Editing a minibinder against a Roseimaritima STAS domain protein

A serine at the start of a helix is the landmark of this site on a STAS domain protein from Roseimaritima. Loops lie to one side of it and a largely hydrophobic helical surface to the other. All structures and binding effects here are computed predictions, not measurements.

Target: MATELSDRVEFSTLGSQLVAKLMDARIVSGRVATQIRERLTTALDRQGSAVRSVRIDLACVEMIGSAGLNELIGFRTRARGQGMTVELTDAQPQVREVLIMTRLDRVFDVPDVFHEEDQTS

Starting minibinder: SEEEARKARYMAKFEEILLKIATSIAMTPYFFRKALETGSKGNKKMYFEDAIMSAQNLQKAIKELIEHLKKVRAEN

Predicted structure:
Amino acid sequence: MATELSDRVEFSTLGSQLVAKLMDARIVSGRVATQIRERLTTALDRQGSAVRSVRIDLACVEMIGSAGLNELIGFRTRARGQGMTVELTDAQPQVREVLIMTRLDRVFDVPDVFHEEDQTS
Amino acid sequence: SEEEARKARYMAKFEEILLKIATSIAMTPYFFRKALETGSKGNKKMYFEDAIMSAQNLQKAIKELIEHLKKVRAEN
């Protein structure tokens, strides 16, 4: 008997980084997107001060729609409010196309954090 | 200062909502185009539904923007 349901997000830690692997192949429905956001938020809020960034691993994700993207945006706002950066990694070609088209590849890729407030304001 | 932190939180939320609006604007025609270009009836229906959901998310984000502006106005 599987007493634990398959998780939508698989968590691990790599140094000071929380790694969150999204397990769904399609993140298009609002229900799936909300459940992922809830798992991400719970994990984020449980982190101690040693965690400085979050990596969201998209290797399993074959398609993501506006609901999924919007929940990741909301998660990013919460994480940044706690002083943590969020990056997206390992996007498949079609998902990478979506990230580029929506310009979210620039939003989640923030290599020059100390200058961003001066440039974006 | 506490006042500067408060203004920063207002702006962070404002910018988050604008990102959601921009994303939904981009994704709606993306799925609409895929629906028109796809020959499979099953996939065509799926992409139309995806486009409709994206448009609904745009509507929701616009409502969020209006409510945020009203809230900030009321607090200042």

That serine is target S66, hydrogen bonded by S54 and N57 on the binder's second helix, while the binder's first helix covers the hydrophobic surface. Below, residues are the binder's unless marked as the target's. Each candidate is built on and compared with the reference, the best design so far.

Candidate 1. Incorporating L19Y and S24A is predicted to reduce affinity sharply. Y19 meets target I73 and V107 as leucine does, while A24 gives up a marginal contact with target S66 and N70. A bulky phenol may suit that aliphatic patch poorly, but the two edits cannot be separated.

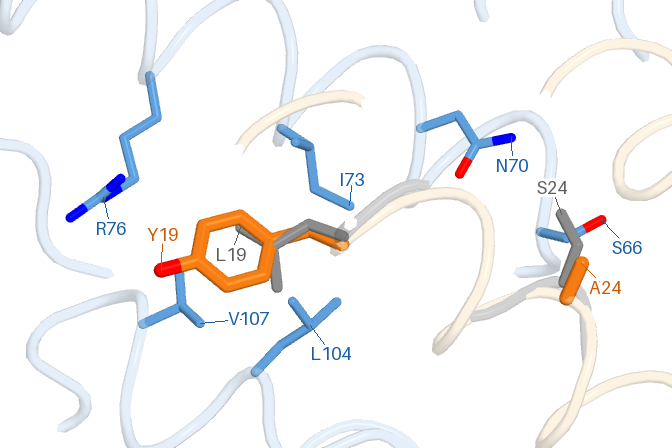
L19Y and S24A near target N70, I73 and V107, with old side chains gray, new ones orange and target residues blue. Here and below, any dashes link polar atoms that lie close in one sampled model; a bond that most other predictions lack is treated as absent in the text.

Candidate 2. The modelled effect of K20R is weaker engagement than the reference. Both side chains lie against target N70 and I73. Elsewhere, F31 leaves target M63 and D50 loses its salt bridge to target R26, though neither change clearly explains the drop.

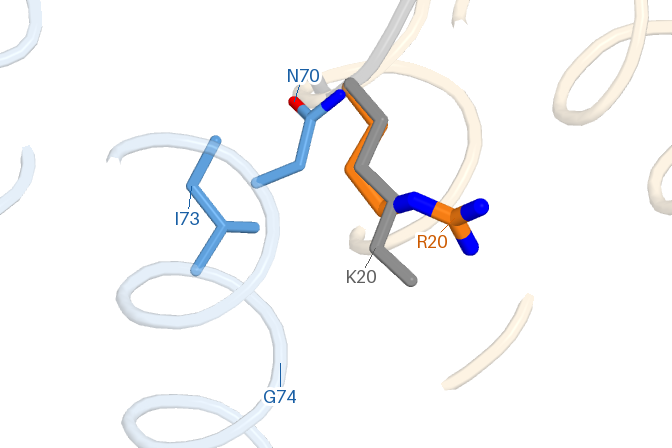
K20R beside target N70, I73 and G74.

Candidate 3. With L19V and T23N in place, the target is predicted to be engaged far worse. The shorter V19 keeps target I73 but misses V107, and N23 trades packing against target L69 for a hydrogen bond to target N70. Thinner hydrophobic coverage is a plausible cause.

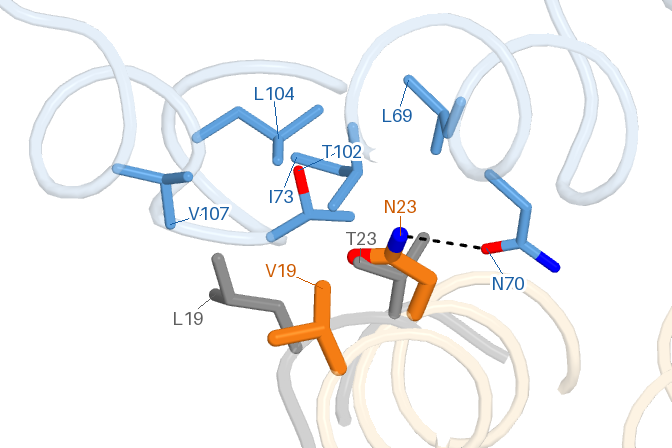
L19V and T23N near target L69, N70, I73 and V107.

Candidate 4. Between the reference and the E16D variant, the better predicted binder is the reference, by far. E16 rests on target G74 and T77 and hydrogen bonds to the latter, whereas D16 makes no lasting contact. The charge is unchanged, so the missing methylene probably costs reach.

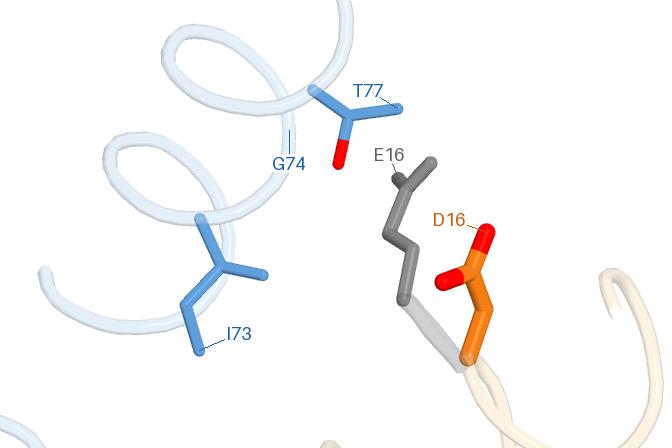
E16D beside target I73, G74 and T77.

Candidate 5. With L19A, M27F and M53Q applied, binding is expected to be greatly reduced. In the reference, L19 covers target I73 and V107, M27 nestles among target S66, L69, V98 and T102, and M53 is peripheral. The variant cannot be placed reliably on the target, leaving the cause open.

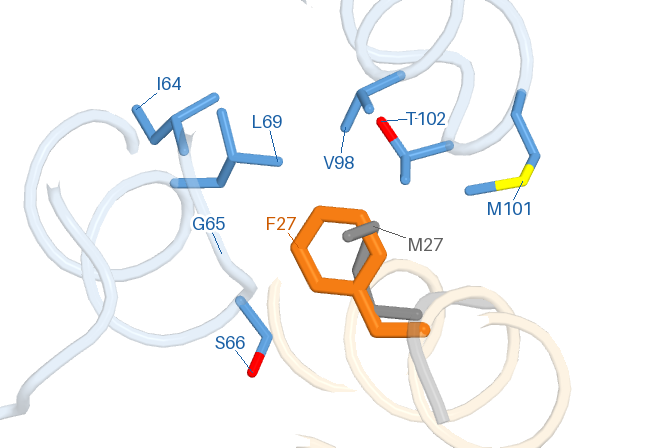
M27F among target S66, L69, V98 and T102.

Candidate 6. Incorporating T23I lowers predicted affinity steeply. Threonine touches target L69, while isoleucine also reaches target S66, I73 and L104. The wider contact does not explain the loss, though the spot may be too tight for a larger residue.

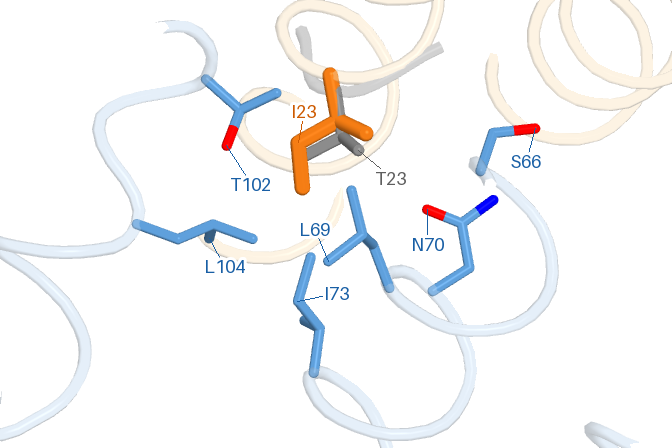
T23I among target S66, L69, I73 and L104.

Candidate 7. The computed effect of E16R, A26G and M46D is much poorer engagement. The original residues contact target G74 and T77, target T102 and target R26, respectively. No trustworthy bound arrangement emerges, so charge reversal, a looser helix and lost packing all remain possible reasons.

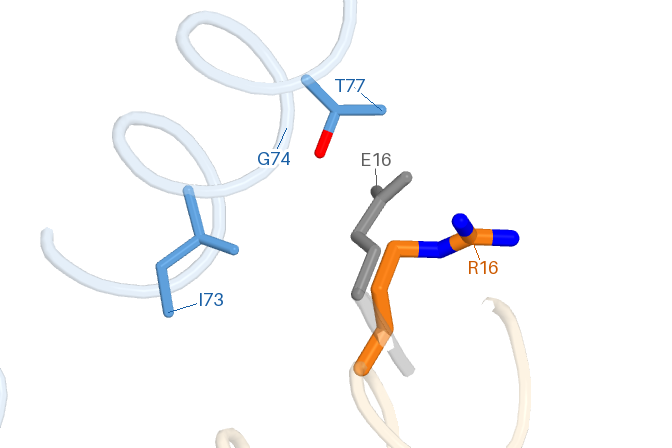
E16R beside target I73, G74 and T77.

Candidate 8. With E16R, K20Y and M27Y in place, modelled engagement falls far below the reference. All three enlarge first-helix residues that already meet the target, at its T77, N70 and L69 among others. Crowding is conceivable, but the variant's placement is too uncertain to tell.

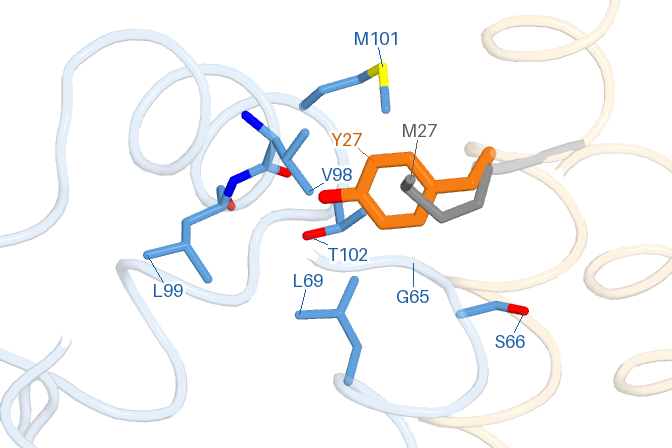
M27Y, overlaid on the reference pose, near target L69, V98 and T102.

Candidate 9. Of the reference and the Y30I variant, the predictions strongly prefer the reference. Tyrosine spans target V98 and M101, while isoleucine keeps only the latter. The ring's length and broad face probably let it cover both.

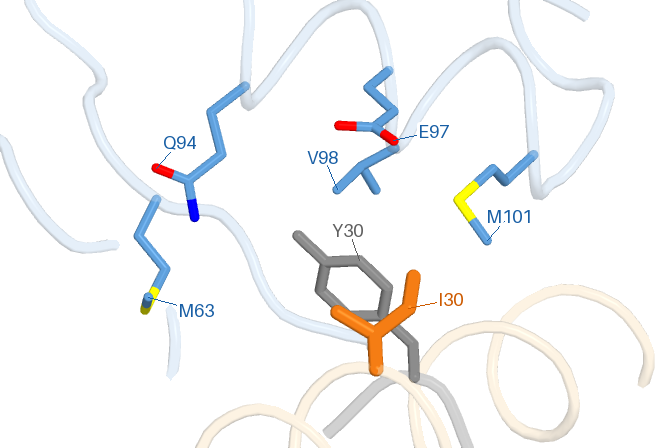
Y30I beside target V98 and M101.

Candidate 10. With E16Q and M53A applied, binding is predicted to weaken. Q16 keeps the hydrogen bond to target T77 but no longer packs there or on target G74. Position 53 only grazes the target before and after, so suspicion falls on E16Q, although it is not isolated.

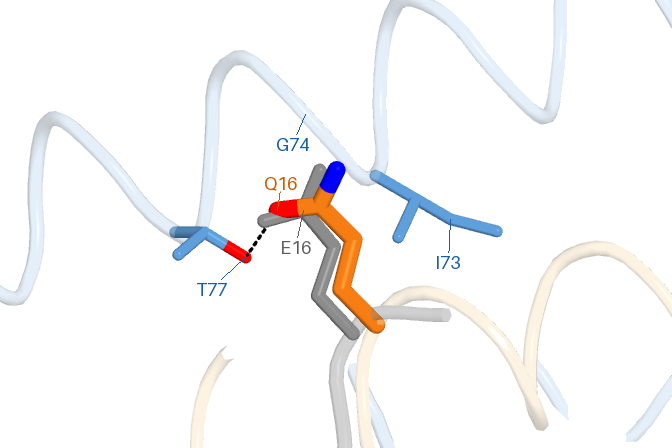
E16Q beside target I73, G74 and T77.

Candidate 11. Incorporating D50L is predicted to boost affinity. On the second helix, leucine keeps aspartate's contact with target V28 and gives up the salt bridge to target R26. An uncharged side chain may sit more comfortably against that loop valine, and exposed salt bridges often contribute little. D50L carries forward into the new reference.

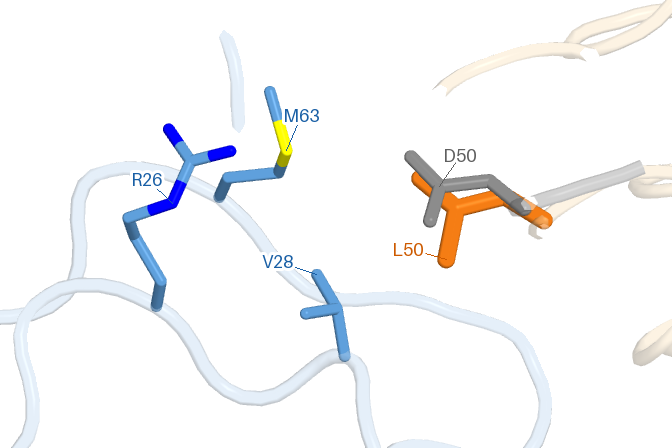
D50L near target R26, V28 and M63.

Candidate 12. The modelled effect of E16Y is a large loss of engagement. Tyrosine lies across target I73, G74 and T77 without glutamate's hydrogen bond, and K20 comes away from target I73. The ring may be displacing its neighbor while sacrificing a polar contact.

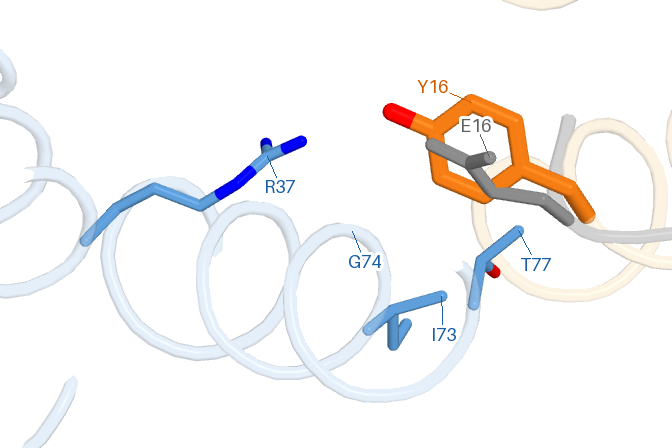
E16Y near target I73, G74 and T77.

Candidate 13. With A22G and N57D in place, the target is predicted to be engaged better. Position 22 stays out of contact. D57 retains the hydrogen bond to target S66, packs against it and adds a bond to the backbone of target A67. A carboxylate suits the free backbone NH groups at a helix start, making N57D the likelier contributor, though the pair is tested together. Both edits are kept.

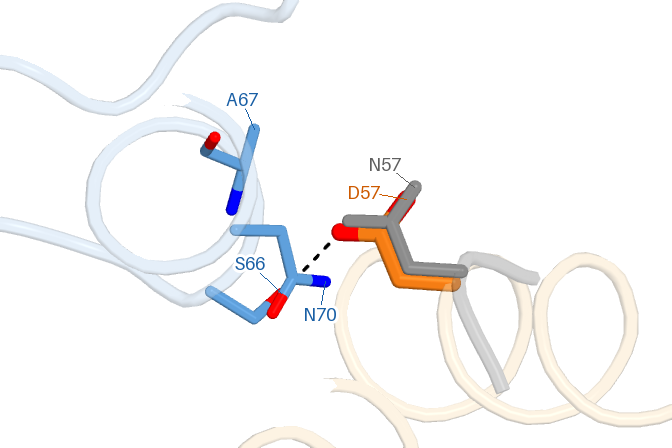
N57D beside target S66, A67 and N70.

Candidate 14. Between the reference and the variant with F14L, P29G and L50Q, the better predicted binder is the variant. Q50 still rests on target V28 and now hydrogen bonds to its backbone. Positions 14 and 29 make no stable contact either way, yet E15 gains a salt bridge to target R76 and F31 regains target M63, perhaps because the first helix settles differently. Credit cannot be divided, and all three edits carry forward.

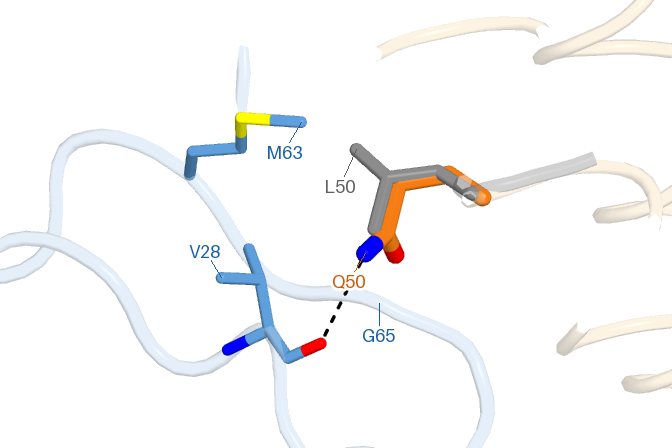
L50Q near target V28, M63 and G65.

Candidate 15. With K20D, F31V and D57N applied, binding is expected to drop heavily. D20 only brushes target N70 and I73, where lysine packs, V31 loses target M63 and G65, and N57 lacks the bond to target A67. S24 and S54 also lose hydrogen bonds to target N70 and S66, respectively. Any of these losses could contribute.

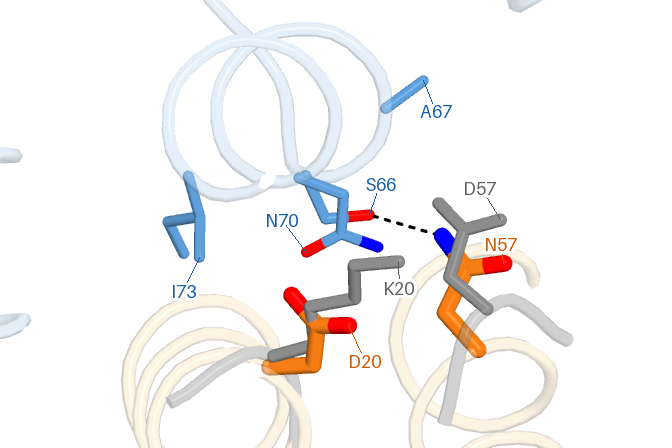
K20D and D57N near target S66, A67, N70 and I73.

Candidate 16. Incorporating A12D leaves predicted affinity about the same. Either residue merely skims target T77, which suggests a tolerant edge position. The reference keeps alanine.

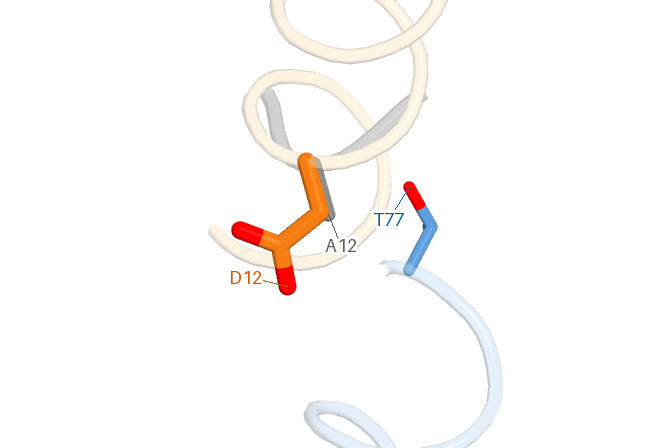
A12D near target T77.

Candidate 17. The computed effect of E16F, M46W and D57L is far weaker engagement. W46 extends methionine's contact with target M63 to target V28 and G65, including a backbone hydrogen bond to the valine. However, F16 loses target G74, L57 swaps its bonds to target S66 and A67 for packing on target N70, and the E15 salt bridge disappears. These losses may outweigh anything tryptophan adds.

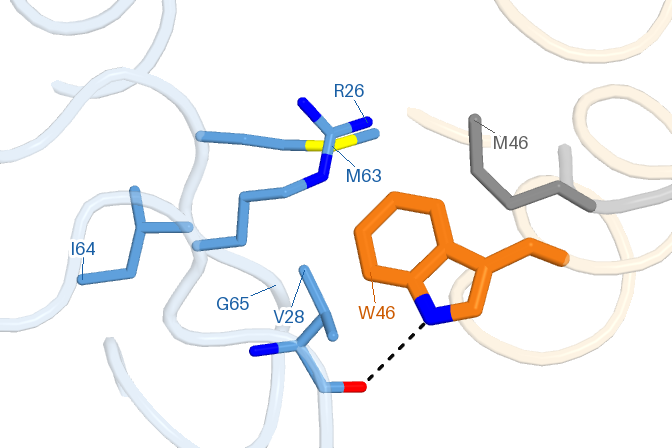
M46W near target V28, M63 and G65.

The best design overall is candidate 14, predicted to bind far better than the start, from which it differs by F14L, A22G, P29G, D50Q and N57D.

Final sequence: SEEEARKARYMAKLEEILLKIGTSIAMTGYFFRKALETGSKGNKKMYFEQAIMSAQDLQKAIKELIEHLKKVRAEN

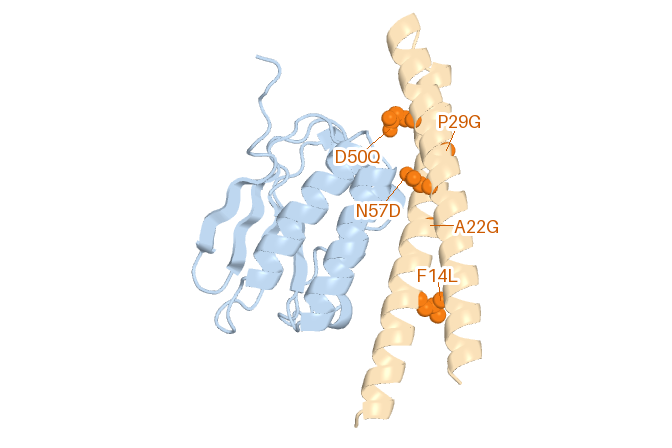
The final complex, with the target pale blue, the binder pale orange and side chains that differ from the start as orange spheres.

On the first helix, the predictions favor a closely fitted face: leucine at 19 against target I73 and V107, a small threonine at 23 on target L69, flexible methionine at 27, and aromatics at 30 and 31 over target V98, M101 and M63. They also prefer the long, slender glutamate at 16 and lysine at 20. The evidence for 19, 27 and 31 comes only from combined edits.

On the second helix, they favor side chains that bond to the target's backbone: aspartate at 57 by target S66 and A67, and uncharged glutamine at 50, which also covers target V28. Avoid shortening or bulking up the first helix's contact residues, and do not assume that extra contacts mean better predicted binding.